# An antibody Fv against a Pseudomonadota DNA-binding protein

The binder covers a surface of helices and loops on a DNA-binding protein from Pseudomonadota: a hydrophobic patch, a loop bearing both charges, and a polar helix face. Structures and binding outcomes here all come from prediction, and none from laboratory measurement.

Target: MQATEHSAETRRAVPEPQQFPPLESVTRPTVDTAAAAYYLNRKPQTCRAWACLENGPLRPIRISGRLAWPVSELRRVLGVA

Starting binder: VH: EVQLLESGGGLVQPGGSLRLSCAASGFDIEDAIMSWVRQAPGKGLEWVSAINSFVDKTYYADSVKGRFTISRDNSKNTLYLQMNSLRAEDTAVYYCAKQTSRGVYWGQGTLVTVSS VL: DIQMTQSPSSLSASVGDRVTITCRASQSISSYLNWYQQKPGKAPKLLIYAASSLQSGVPSRFSGSGSGTDFTLTISSLQPEDFATYYCQQYLDLPVLTFGQGTKVEIK

Binder residues are marked HC (heavy chain) or LC (light chain) and numbered sequentially along each chain; unmarked residues are the target's. Each round modifies the reference, the best design so far.

## The R42 edge, the E54–R59 loop and the hydrophobic patch

Round 1 applies HC D31→S, HC R102→L and LC L94→I, yielding a far looser predicted binder. No reliable pose emerges. HC D31 and HC R102 form the reference's salt bridges, to R42 and E54, and neither replacement is charged. That may explain the loss, although LC L94, which rests on R76, changes too.

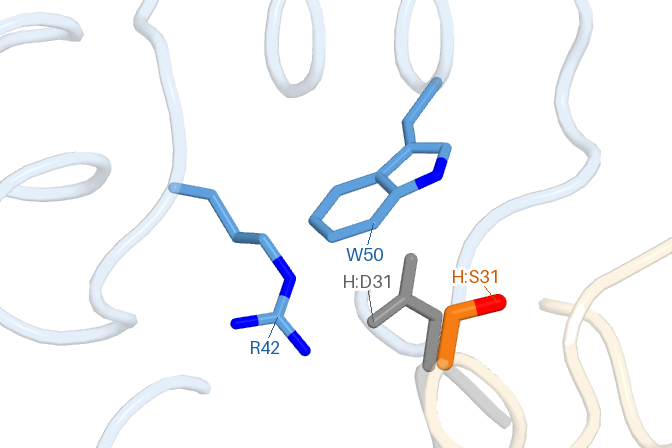
HC D31→S overlaid on the earlier pose near R42 and W50, with the old side chain gray, the new orange and target residues blue. The close-ups each come from a single predicted structure, whose polar contacts are dashed; the text goes by what most predictions agree on, which may be fewer bonds.

In round 2, under HC S101→G, predicted binding is far worse, again without a trustworthy pose. The serine hydrogen-bonds to the E54 backbone and leans on R59, support this binding arrangement seems to need.

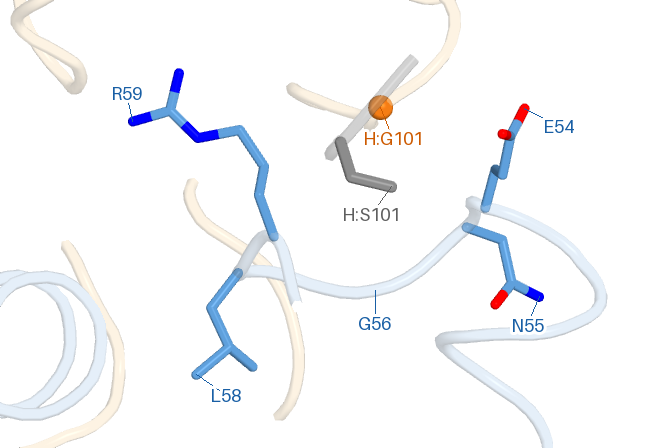
HC S101→G overlaid on the earlier pose beside E54, G56 and R59.

Round 3's changes, HC F54→Q, LC Y91→S and LC L94→W, hurt predicted binding badly, and the placement becomes uncertain. HC F54 lies against L40, R42, W50, P57, V77 and L78. Polar glutamine probably suits that largely greasy patch poorly, but its effect is not isolated.

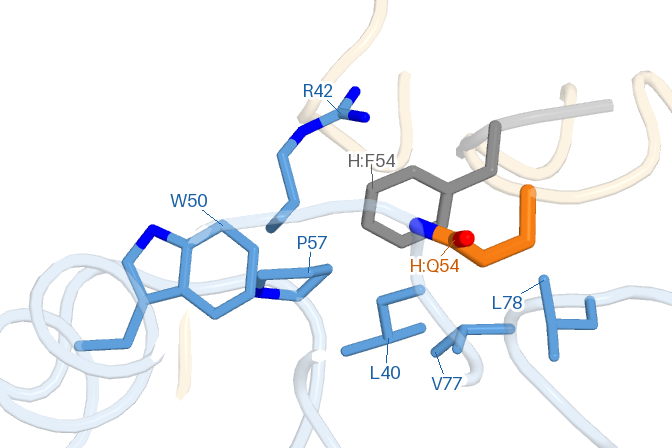
HC F54→Q overlaid on the earlier pose among L40, W50, P57 and V77.

## The light chain's third loop and R76

Round 4 introduces LC Y91→D, LC D93→N and LC P95→R, giving a far tighter predicted binder that becomes the reference. The pose shifts, and the backbone hydrogen bond from LC 91 moves from R59 to R76. The other two new residues make no lasting contact.

The HC E30 and HC S53 backbones now bond to R42, and HC K98 to the N55 backbone. HC D31 leaves W50, while HC N52 and HC S53 lose bonds to R76 and V77, respectively. The gain plausibly reflects this overall reseating.

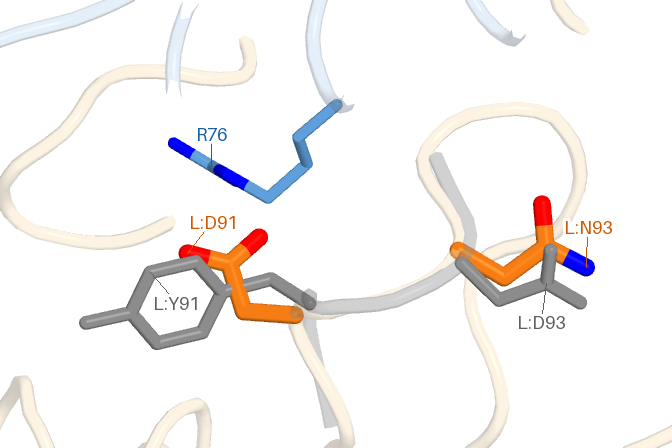
LC Y91→D and LC D93→N with R76, the old binder overlaid on the new pose.

## The heavy chain around W50 and N55

In round 5, under HC I33→V, HC F54→V and LC D91→A, modelled binding is worse. HC V54 reaches only L40 and V77, giving up R42, W50 and P57, which suggests it is too small. HC 33 still only grazes the target, and LC A91 keeps the backbone bond to R76.

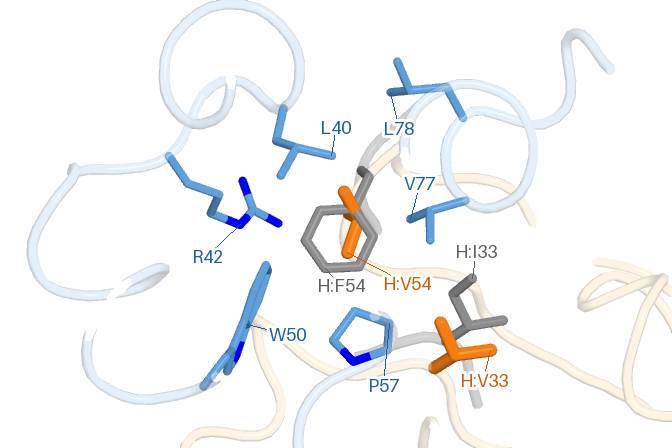
HC F54→V and HC I33→V near L40, W50, P57 and V77.

Round 6's HC F27→Q change is neutral for predicted binding. Glutamine touches N55, where phenylalanine had no stable contact, and HC D31 regains W50. These additions apparently count for little, and the reference stands.

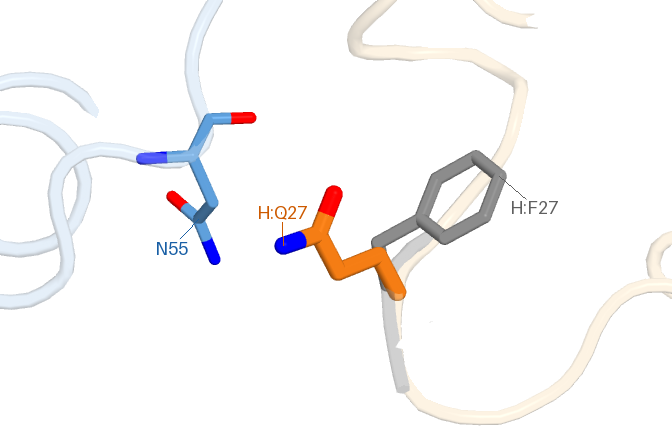
HC F27→Q beside N55.

Round 7 combines HC I33→N, HC F54→M and HC Q99→V, yielding a far looser predicted binder. Methionine keeps most of the patch but misses L40, HC 99 loses its light touch on P57, and LC L94 leaves R76. These modest losses hardly explain the drop; a flexible chain replacing a ring, or asparagine near hydrophobic surface, may contribute.

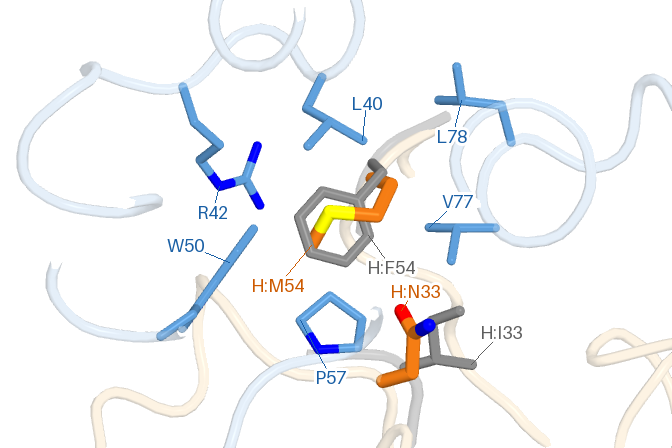
HC F54→M and HC I33→N near L40, W50, P57 and V77.

## The E73–G79 stretch and the neighbouring loop

In round 8, under LC S30→G, LC D91→Y and LC R95→W, expected binding is essentially unaffected, so the reference stays. LC 30 remains out of contact, and tryptophan settles against G79. Tyrosine preserves the backbone bond to R76, so this pose evidently does not require an acid at LC 91.

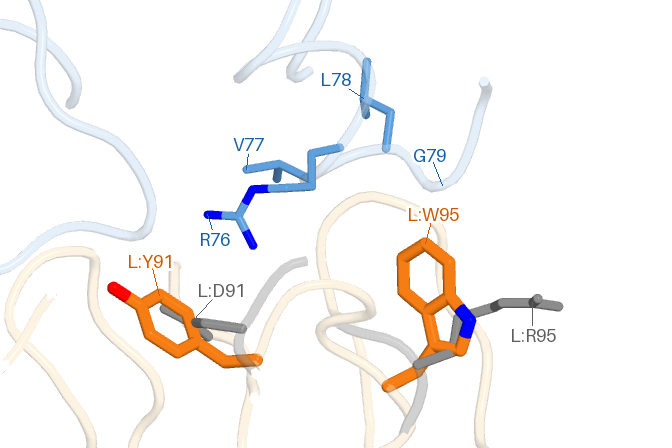
LC R95→W and LC D91→Y near R76 and G79.

Round 9's changes, HC N52→H, HC K98→V and LC Y32→Q, sharply hurt predicted binding. Histidine retains the bond to the V77 backbone, but valine cannot replace lysine's bond to N55. Glutamine still bonds to E73, without tyrosine's packing there. HC S53 also loses R42 and HC R102 its packing on E54, and a new HC G26 bond to N55 apparently cannot compensate.

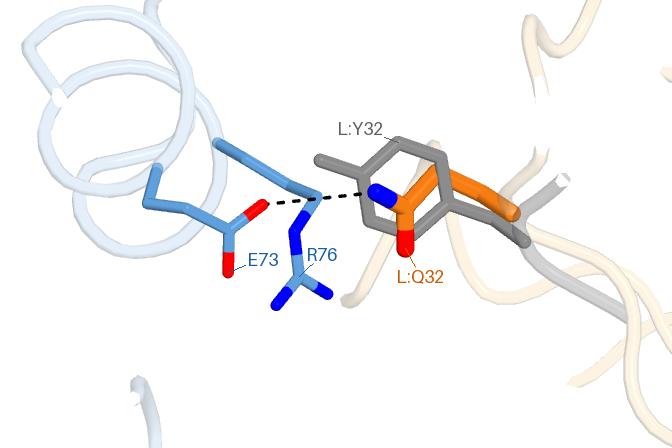
LC Y32→Q beside E73 and R76.

Round 10 applies HC F27→M, HC R102→D and LC L92→F, producing a far looser binder in the model. HC 102 trades its salt bridge with E54 for one with R59, while the other two positions remain marginal. An acid where E54 had a positive partner is the likeliest cause, though not tested alone.

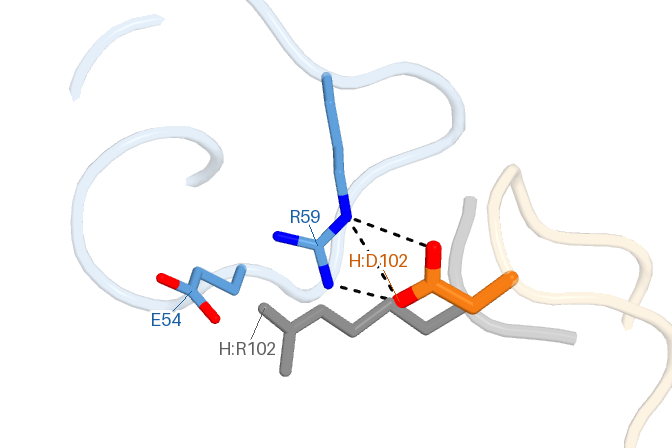
HC R102→D with E54 and R59.

## The heavy chain's third loop against E54–R59

In round 11, under HC S101→G, predicted binding is better, and this design becomes the reference. Glycine gives up packing on L58, keeps the backbone bond to G56 and adds one to R59. Compare round 2: in the shifted pose, serine no longer bonds to E54, so removing it probably costs less.

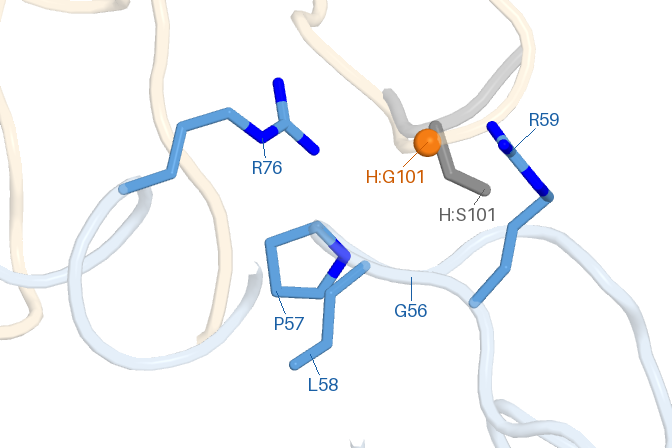
HC S101→G beside G56, L58 and R59.

Round 12's HC R102→K change is neutral for computed binding and is not kept. Lysine preserves the E54 salt bridge and the packing on R59, suggesting that either long, positive side chain serves.

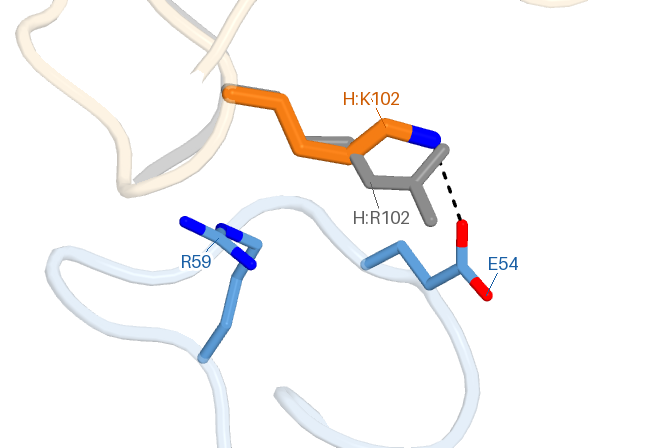
HC R102→K with E54 and R59.

Round 13 applies HC G101→E, yielding a looser predicted binder. Glutamate packs along E54, L58 and R59 and pairs with R59, but brings negative charge close to E54. The backbone bond to R59 disappears, HC T100 leaves N55, and HC R102 loses packing on E54 and sits near the like-charged R59. Repulsion plausibly outweighs the new salt bridge.

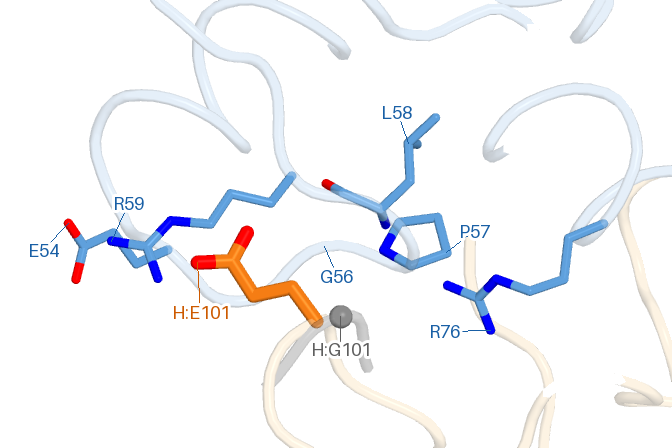
HC G101→E among E54, L58 and R59.

## Back to R42, N55 and the patch

In round 14, under HC S53→G, predicted binding is about the same, and the reference holds. The bond to R42 comes from the backbone, so glycine makes it too.

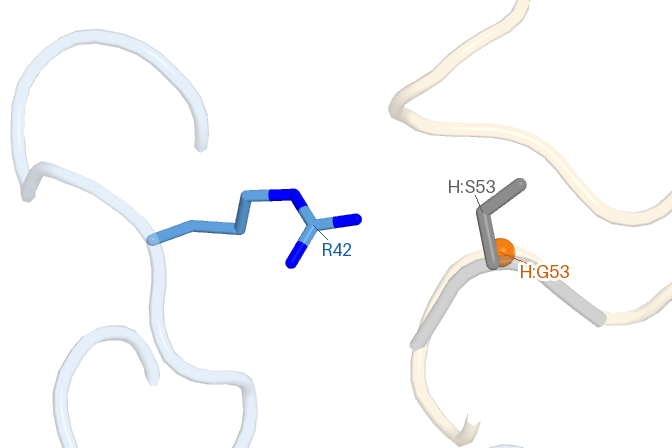
HC S53→G beside R42.

Round 15's HC F27→Q change, now on the glycine-bearing reference, is again neutral for predicted binding and is set aside. Glutamine packs against N55 and bonds to its backbone, and HC D31 touches W50. HC T100 loses N55, however, perhaps offsetting the gains.

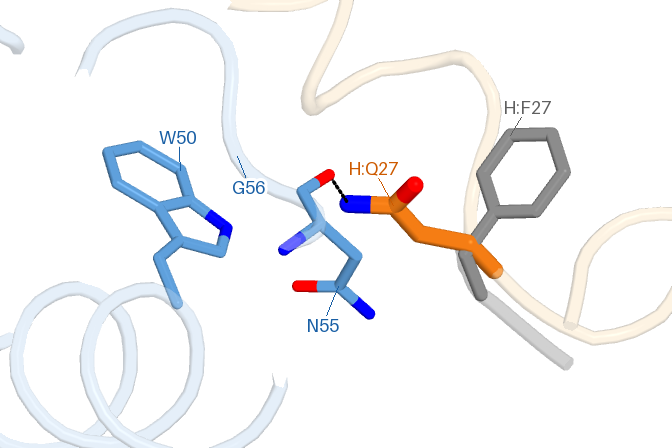
HC F27→Q near W50, N55 and G56.

Round 16 brings HC F54→S, HC V55→I and LC D91→G, giving a far looser predicted binder with no dependable pose. Small, polar serine is unlikely to cover the patch as phenylalanine does. The changes at HC V55, which rests on L78, and LC D91 may share responsibility.

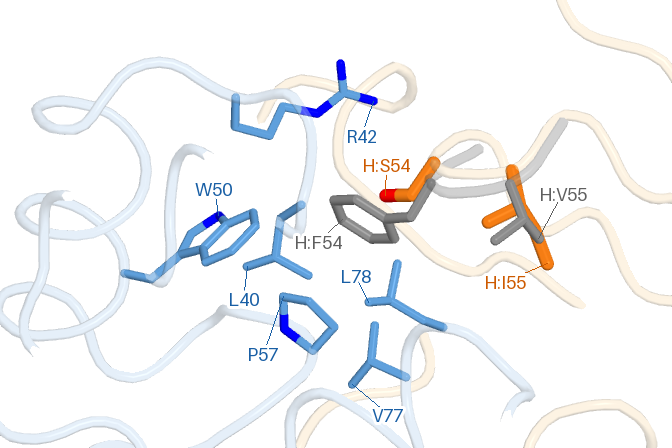
HC F54→S and HC V55→I near L40, W50, V77 and L78.

## The loop at G56 and L58

In round 17, under HC Q99→T, HC G101→F and HC V104→L, predicted binding is better, and the changes are kept. Phenylalanine forgoes glycine's bond to R59 but keeps the one to G56, and covers E54, L58 and R59 as glutamate did, without the charge. HC T99 only brushes G56 and P57, and HC L104 makes no steady contact.

Elsewhere, HC I33 packs against V77 and LC R95 bonds to the G79 backbone, while HC T100, HC R102 and LC L94 lose packing on N55, E54 and V77, respectively. The ring is a plausible contributor, but the three changes share the credit.

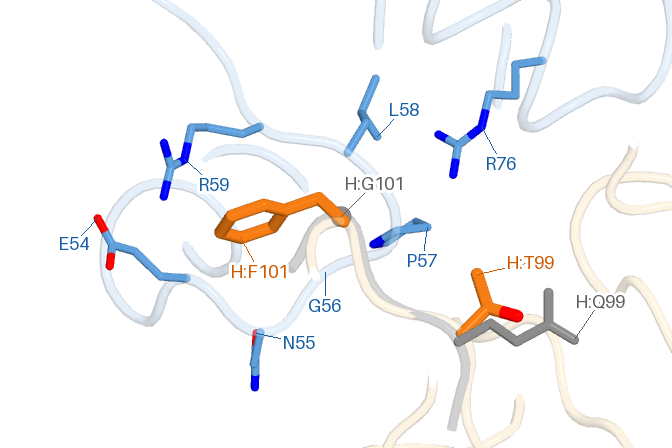
HC G101→F and HC Q99→T along E54, G56, L58 and R59.

## What the target wants

The best design carries the changes from rounds 4 and 17, with phenylalanine superseding round 11's glycine. It is predicted to bind far better than the starting Fv, with a confidently modelled interface.

Final binder: VH: EVQLLESGGGLVQPGGSLRLSCAASGFDIEDAIMSWVRQAPGKGLEWVSAINSFVDKTYYADSVKGRFTISRDNSKNTLYLQMNSLRAEDTAVYYCAKTTFRGLYWGQGTLVTVSS VL: DIQMTQSPSSLSASVGDRVTITCRASQSISSYLNWYQQKPGKAPKLLIYAASSLQSGVPSRFSGSGSGTDFTLTISSLQPEDFATYYCQQDLNLRVLTFGQGTKVEIK

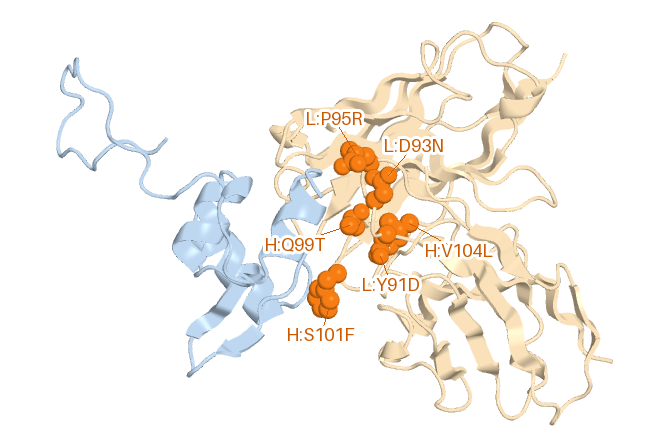
The final complex, with the target pale blue, the binder pale orange and side chains differing from the start as orange spheres.

The predictions favor an aromatic ring at HC 54 over L40, W50, P57 and V77, flanked by hydrophobic HC I33 and HC V55. They favor complementary charges: HC D31 facing R42, and arginine or lysine at HC 102 facing E54. HC 101 holds G56 through its backbone and, in the shifted pose, does well with glycine or phenylalanine.

HC K98 and HC N52 supply hydrogen bonds to the N55 and V77 backbones, and LC Y32 engages E73 and R76. LC 91 bonds to R76 through its backbone and tolerates tyrosine, although the final aspartate adds a salt bridge. HC 27 and HC 53 appear forgiving.

The predictions disfavor an acid at HC 101, beside E54. They also argue against removing the positive charge at HC 102 or the ring at HC 54, though those changes always come with others.